# Side-chain swaps in a nanobody against an EexN family lipoprotein

The target is an EexN family lipoprotein from Enterobacterales, possibly just one domain of it. The site is a helical surface where isoleucines and methionines lie among glutamines and charged residues.

Target sequence: MKNYIVLIATFFLSACDSSYSVSDFTGNHELMGKWIIKCQKVTNPSDTIIENCQNLQKAQMQEIDKETDDIIKNMGKKRY

Starting nanobody: EVQLVESGGGLVQAGGSLRLSCVASGINISRLGVAWYRQPPGNERDWVATIALDVTDYADSVKGRFTVSRDNAKNTLYLQMNSLEPEDTATYYCWDAFDNIWGQGTLVTVSS

Predicted structure:
């Protein structure tokens, strides 16, 4: 008998969150911005969401460190 | 060290407008998610709006009336509040979730 049980199998595809690496975030500021907001709001996150929010935080730290280095280099260059 | 300082609060009549400012020092806010929260008298602190890089988001209660923006040259976050209602009366805070730093708040009172 064809039945409604097949519908349950298709639900797996709609529930999956994509996984993102640190480099996925640093390469895409729209993705970073969306996940910055999502990670502030999420309650009871899945393992995938936890990992994404951790990788996002690492990507944010890398961009802050790079910006700090650029500021220091610019201050030094003014003295020439 | 990181500091956030809110200003621009005050008394305004219902239907009026007000612009809040949050000046950051010790960090560059252009790369961070920075948010506005508000605490109505006797209530919990509620999220209002966030700007994160190129993305903005708003609480349903303020959509279409409030606009968050930033001026990277001044390292300042703004909240433009239009069509103000008495229910918008609260102390407004800016928040840097990355460093977990709050400002001291600025009081907005909307009279009927």

All structures and binding outcomes here come from computation rather than measurement. Residues are numbered sequentially along each chain, not by an antibody scheme.

In the starting model, the binder's CDR2 covers the target from His29 to Lys41, using Thr50, Ala52, Leu53, Val55 and Asp57, and framework Trp47 also rests on Lys41. In CDR3, Trp95 and Ala97 lie against target Gln40, while Phe98 meets target Gln60, Met61 and Ile64. CDR1 adds hydrogen bonds from Asn28 to target Glu67 and from Arg31 to target His29. Each mutant is made from the best design so far and compared with it.

## T56L

With T56L in CDR2, the ranking is essentially unchanged, and Thr56 stays. Threonine only grazes target Ile37, and so does leucine, while binder Leu53 loses touch with target Gly33. The added hydrophobic surface seems to find little to cover.

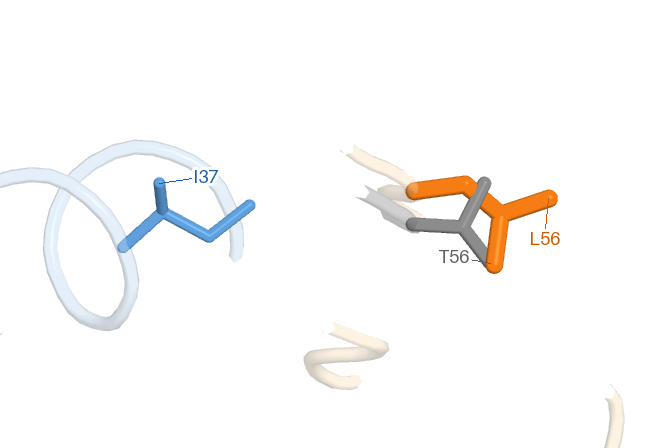
T56L beside target Ile37, with the old side chain in gray, the new one in orange and the target in blue. These views use one predicted model apiece and draw its polar contacts as dashes; the description keeps to bonds found in a majority of the models.

## D99Y

The CDR3 swap D99Y brings a predicted gain and is carried forward. Aspartate has no stable partner on the target, and tyrosine just brushes target Ile64. Replacing a charge with an aromatic ring may suit that hydrophobic neighbour, although so light a contact hardly explains the result.

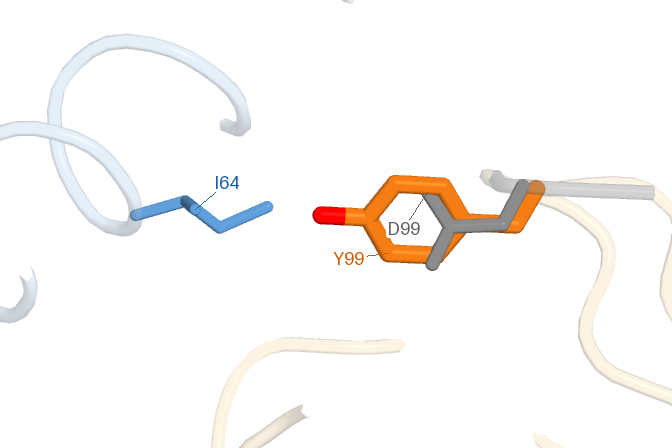
D99Y with target Ile64.

## D57W

The D57W mutant, in CDR2, ranks far worse and is dropped. Asp57 lies against target Ile37 and forms a salt bridge with target Lys41; with tryptophan, the binder can no longer be placed reliably. The lost charge pair and the bulk of the indole could both contribute.

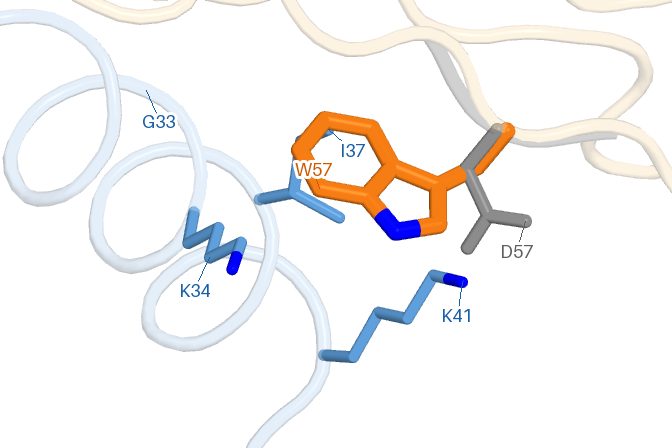
D57W laid onto the earlier design's pose, with target Gly33, Lys34, Ile37 and Lys41.

## F98E

In CDR3, F98E causes a large predicted loss, so Phe98 stays. Its ring sits against target Gln57, Gln60, Met61 and Ile64, whereas the glutamate mutant has no dependable binding geometry. A carboxylate is probably costly to bury against methionine and isoleucine, which offer nothing to replace its surrounding water.

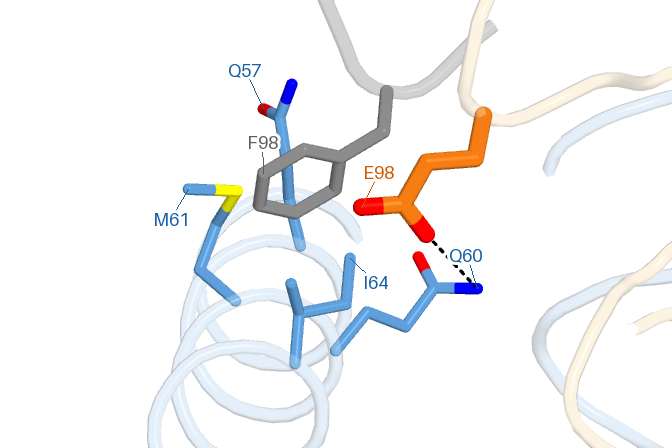
F98E with target Gln57, Gln60, Met61 and Ile64.

## A52I

The modelled interface deteriorates with A52I in CDR2, and the swap is discarded. Alanine fits against target Gly33, Ile36 and Ile37. Isoleucine loses Ile37, and the binder shifts, apparently to make room.

New contacts form, including a hydrogen bond from binder Asp54 to target His29. However, the hydrogen bonds from binder Asn28 to target Glu67 and from binder Thr50 to target Gln40 break, and framework Trp47 slides from target Lys41 to Ile37.

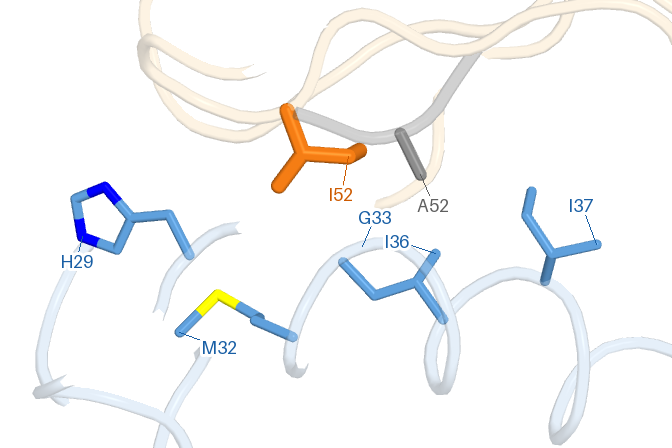
A52I with target His29, Met32, Gly33, Ile36 and Ile37.

## D54Y

D54Y, also in CDR2, ranks worse and is not kept. Aspartate makes no persistent target contact, and tyrosine only skims target His29. The contacts leave this loss unexplained.

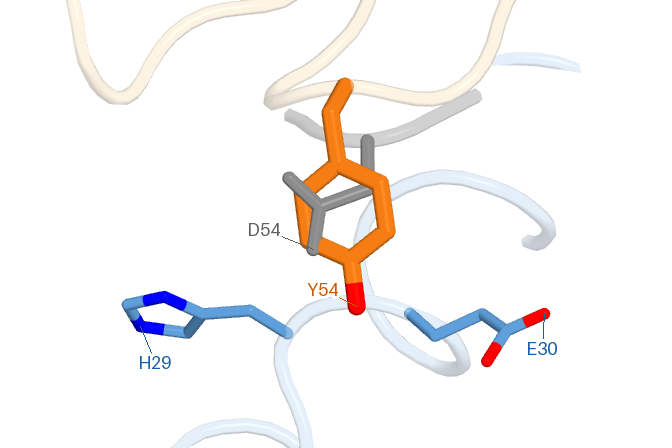
D54Y with target His29 and Glu30.

## Y99Q

A predicted loss follows Y99Q in CDR3, so tyrosine remains. Its light touch on target Ile64 disappears with glutamine. Since glutamine is also neutral, the advantage of tyrosine probably goes beyond removing the original negative charge.

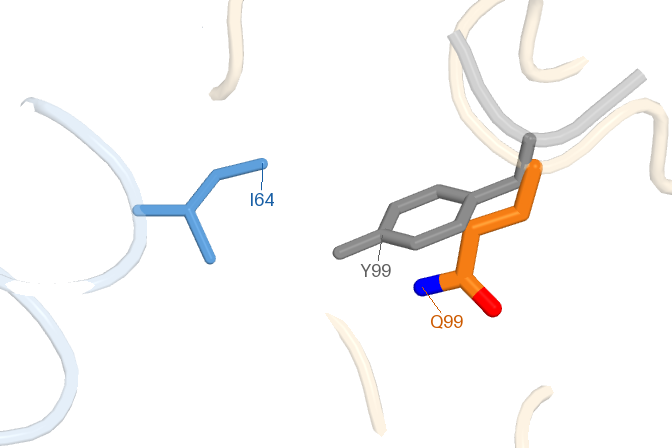
Y99Q with target Ile64.

## A52G

With A52G in CDR2, the modelled interface deteriorates sharply, and alanine is retained. The swap removes the methyl group facing target Gly33, Ile36 and Ile37, and the binder's position becomes uncertain. Glycine may leave a cavity, loosen the loop, or both.

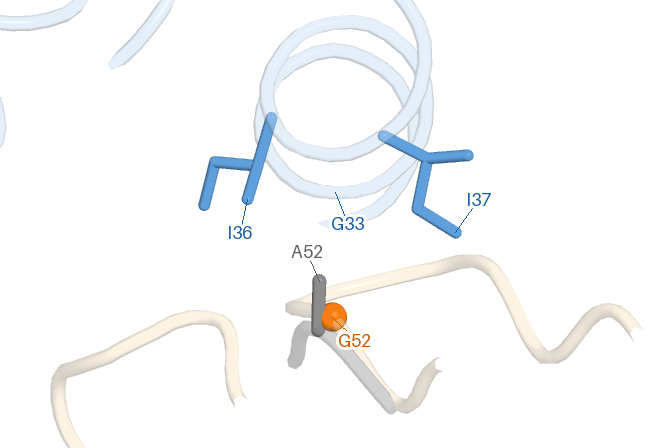
A52G laid onto the earlier design's pose, with target Gly33, Ile36 and Ile37.

## F98Q

The CDR3 mutant F98Q ranks far worse and is set aside. Without the ring against target Gln57, Gln60, Met61 and Ile64, no convincing bound arrangement emerges. Neutral glutamine fails as glutamate does, which points to the missing hydrophobic ring more than to charge.

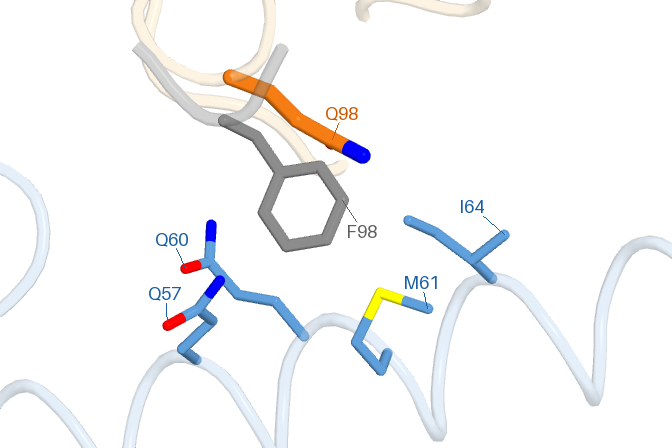
F98Q with target Gln57, Gln60, Met61 and Ile64.

## N28F

The modelled interface improves with N28F in CDR1, which joins D99Y in the best design so far. Asparagine's hydrogen bond to target Glu67 gives way to phenylalanine packing against target Ile71, and binder Arg31 gains a backbone hydrogen bond to target Gln60. A surface hydrogen bond competes with water, so covering an isoleucine may well be worth more.

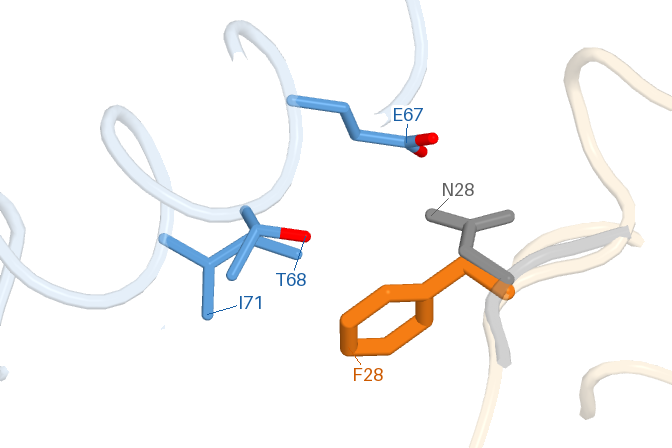
N28F with target Glu67, Thr68 and Ile71, the old binder laid onto the new pose.

## A97Y

A97Y in CDR3 gives a predicted loss and goes no further. Tyrosine keeps alanine's contact with target Gln40 and reaches target Cys39, while binder Arg31 and Leu53 pick up target Ile64 and Ile36, respectively. But the backbone hydrogen bond from the binder's own Gly33 to target Gln40 disappears. The extra packing may not repay that disturbance.

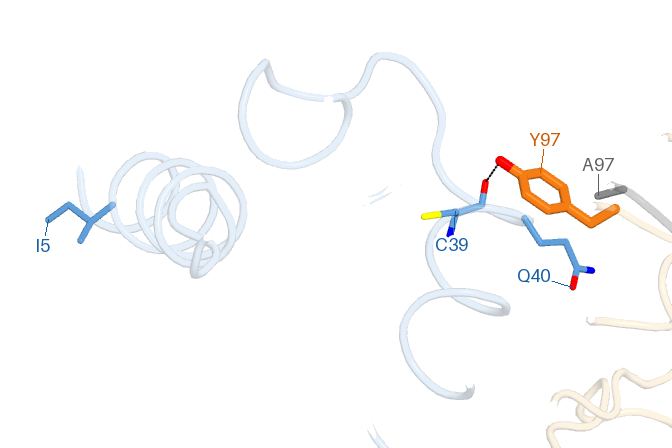
A97Y with target Ile5, Cys39 and Gln40.

## G33Y

Swapping the binder's CDR1 glycine, G33Y, produces a large predicted loss, and glycine stays. Its backbone hydrogen-bonds to target Gln40, whereas the tyrosine mutant cannot be positioned with confidence. Such a close backbone approach probably leaves no room for a ring.

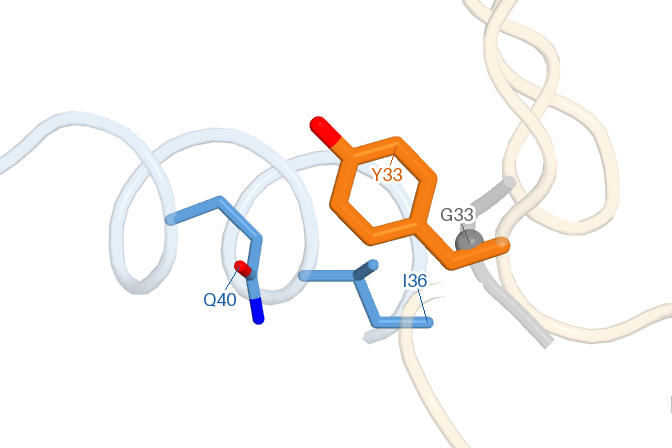
G33Y with target Ile36 and Gln40.

## S30T

The S30T mutant, in CDR1, ranks worse and is dropped. In the best design so far, Ser30 hydrogen-bonds to target Glu67. Threonine still has a hydroxyl but holds no lasting contact, and the backbone bond from binder Gly33 to target Gln40 goes too. The added methyl may change how the hydroxyl and its loop sit.

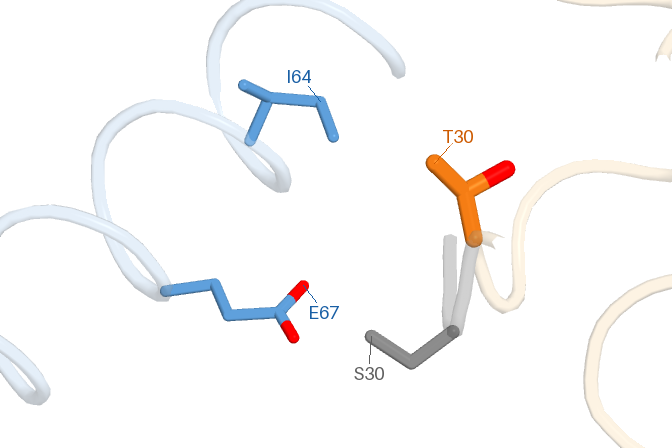
S30T with target Ile64 and Glu67.

## Y99D

Restoring the original CDR3 residue with Y99D brings a large predicted loss, so Tyr99 stays. Its glancing contact with target Ile64 vanishes, although binder Arg31 gains a salt bridge to target Glu67 and binder Leu53 meets target Ile36. The direction agrees with the earlier preference for tyrosine, but the contacts do not account for the size.

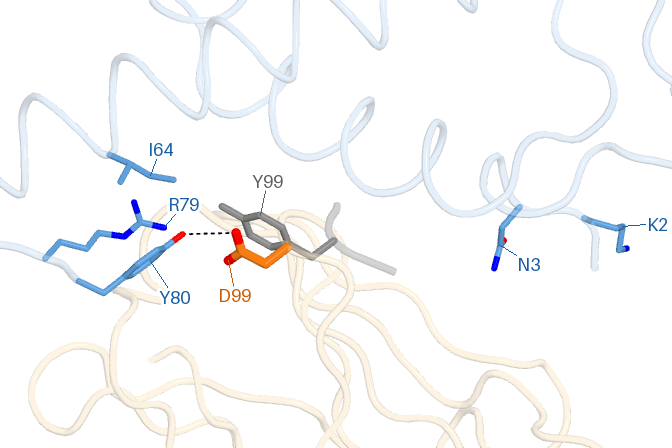
Y99D with target Lys2, Asn3, Ile64, Arg79 and Tyr80.

## L53F

L53F in CDR2 ranks better and is carried forward with N28F and D99Y. Leucine lies against target His29, Met32 and Gly33; phenylalanine keeps His29 and Met32 and trades Gly33 for Ile36. Elsewhere, binder Arg31 settles against target Ile64 and binder Ala52 leaves target Ile37. The broad ring plausibly covers this largely nonpolar patch more fully.

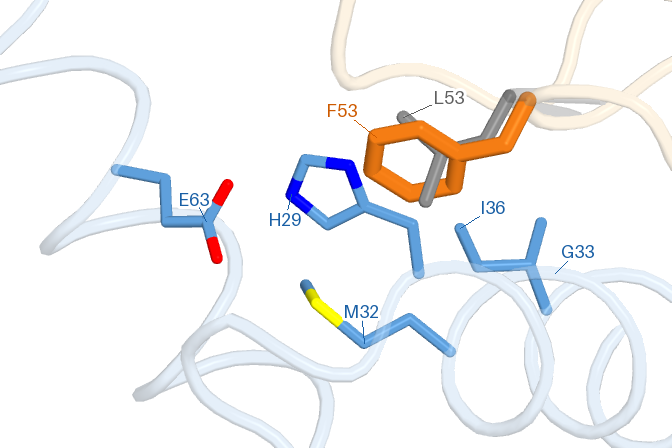
L53F with target His29, Met32, Gly33, Ile36 and Glu63.

## F98E again

On this newer background, F98E again makes the modelled interface deteriorate severely and is rejected. Where the CDR3 phenylalanine nestles among target Gln57, Gln60, Met61 and Ile64, glutamate scarcely reaches Gln60. The gains in the other loops do not appear to make this ring dispensable.

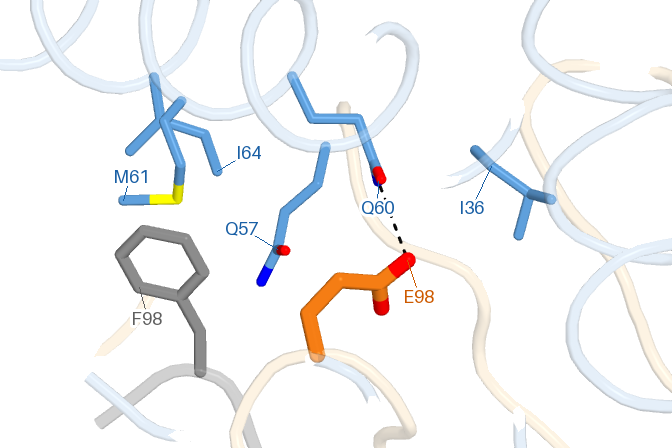
F98E with target Ile36, Gln57, Gln60, Met61 and Ile64.

## L32F

The CDR1 swap L32F ranks far worse, and leucine is retained. Either side chain contacts target Ile64, but with phenylalanine, binder Ser30 loses its hydrogen bond to target Glu67 and binder Arg31 loses its packing against target Glu63 and Ile64. The larger ring seems to unsettle its neighbours without finding a new partner.

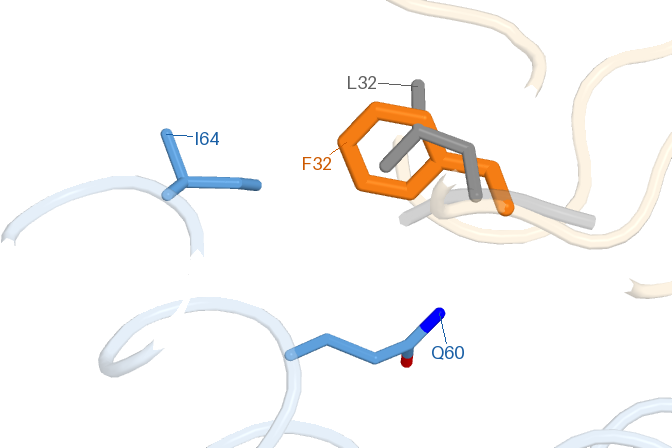
L32F with target Gln60 and Ile64.

## A52V

A large predicted loss comes with A52V in CDR2, which is discarded. The binder shifts, taking this position from target Gly33 and Ile36 to His29 and Met32. Binder Arg31 loses its backbone hydrogen bond to target Gln60, along with its salt bridge and packing with target Glu63. New contacts, such as binder Trp47 on target Ile37, do not compensate.

With glycine, valine and isoleucine all disfavored, a single methyl looks like the best fit. Bulk alone does not explain why valine costs more than isoleucine, though the two are tried on different backgrounds.

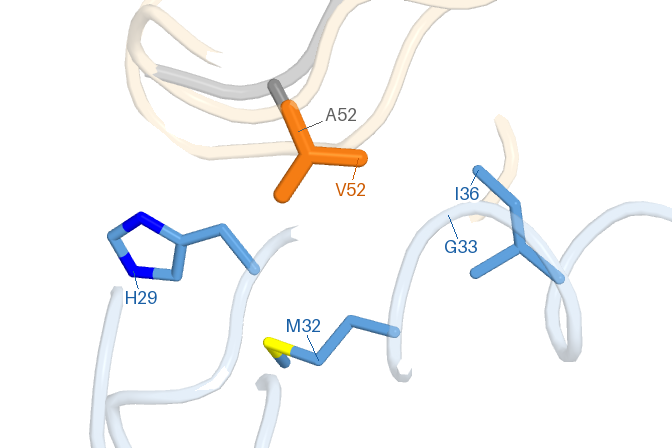
A52V with target His29, Met32, Gly33 and Ile36, the old binder laid onto the new pose.

## F53I

With F53I in CDR2, the modelled interface deteriorates, so Phe53 stays. Isoleucine touches the same target residues, His29, Met32 and Ile36. Binder Ala52 regains target Ile37, while binder Arg31 gains target His29 and loses Ile64. Phenylalanine now outranks both leucine and isoleucine here, suggesting that the ring's size or flat shape matters.

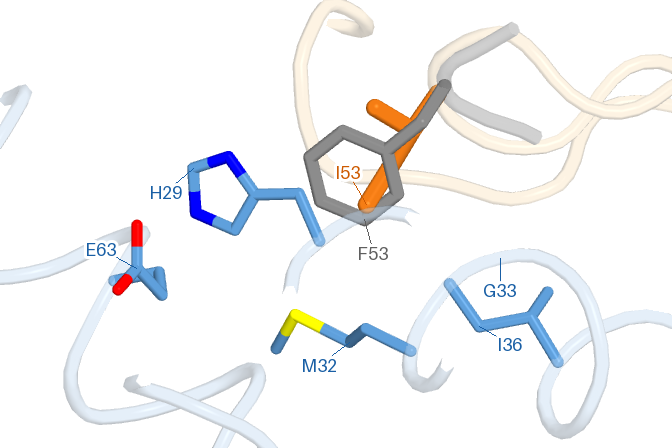
F53I with target His29, Met32, Gly33, Ile36 and Glu63.

## The resulting design

The best design overall carries N28F, L53F and D99Y. It ranks far better than the starting nanobody, and its interface is predicted with confidence.

Final sequence: EVQLVESGGGLVQAGGSLRLSCVASGIFISRLGVAWYRQPPGNERDWVATIAFDVTDYADSVKGRFTVSRDNAKNTLYLQMNSLEPEDTATYYCWDAFYNIWGQGTLVTVSS

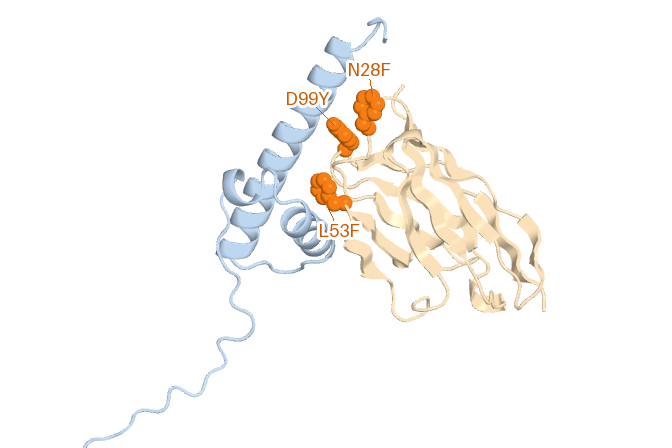
The whole final complex, with the target in pale blue, the binder in pale orange and the side chains that differ from the start as orange spheres.

## What this target wants from a binder

The predictions favor aromatic rings on the target's hydrophobic patches. Binder Phe98 appears to be an anchor around target Met61 and Ile64, and both polar replacements bring large predicted losses. Binder Phe53 covers target His29, Met32 and Ile36, and binder Phe28 reaches target Ile71. Tyrosine is preferred at binder position 99, though its faint contact leaves the reason open.

Where the chains approach closely, the models favor small binder residues: Ala52 against target Gly33 and Ile36, and Gly33 and Ala97 beside target Gln40. They also favor keeping the polar links from binder Asp57 to target Lys41 and from binder Ser30 to target Glu67. Binder Arg31, Trp47, Thr50, Val55 and Trp95 complete the modelled interface, but no swap tests them.

The predictions argue against resizing Ala52, branching Ser30, or putting rings at binder positions 32, 33, 54, 57 and 97. Added bulk seems to pay only where it meets nonpolar target surface and leaves the neighbouring hydrogen bonds and salt bridges intact.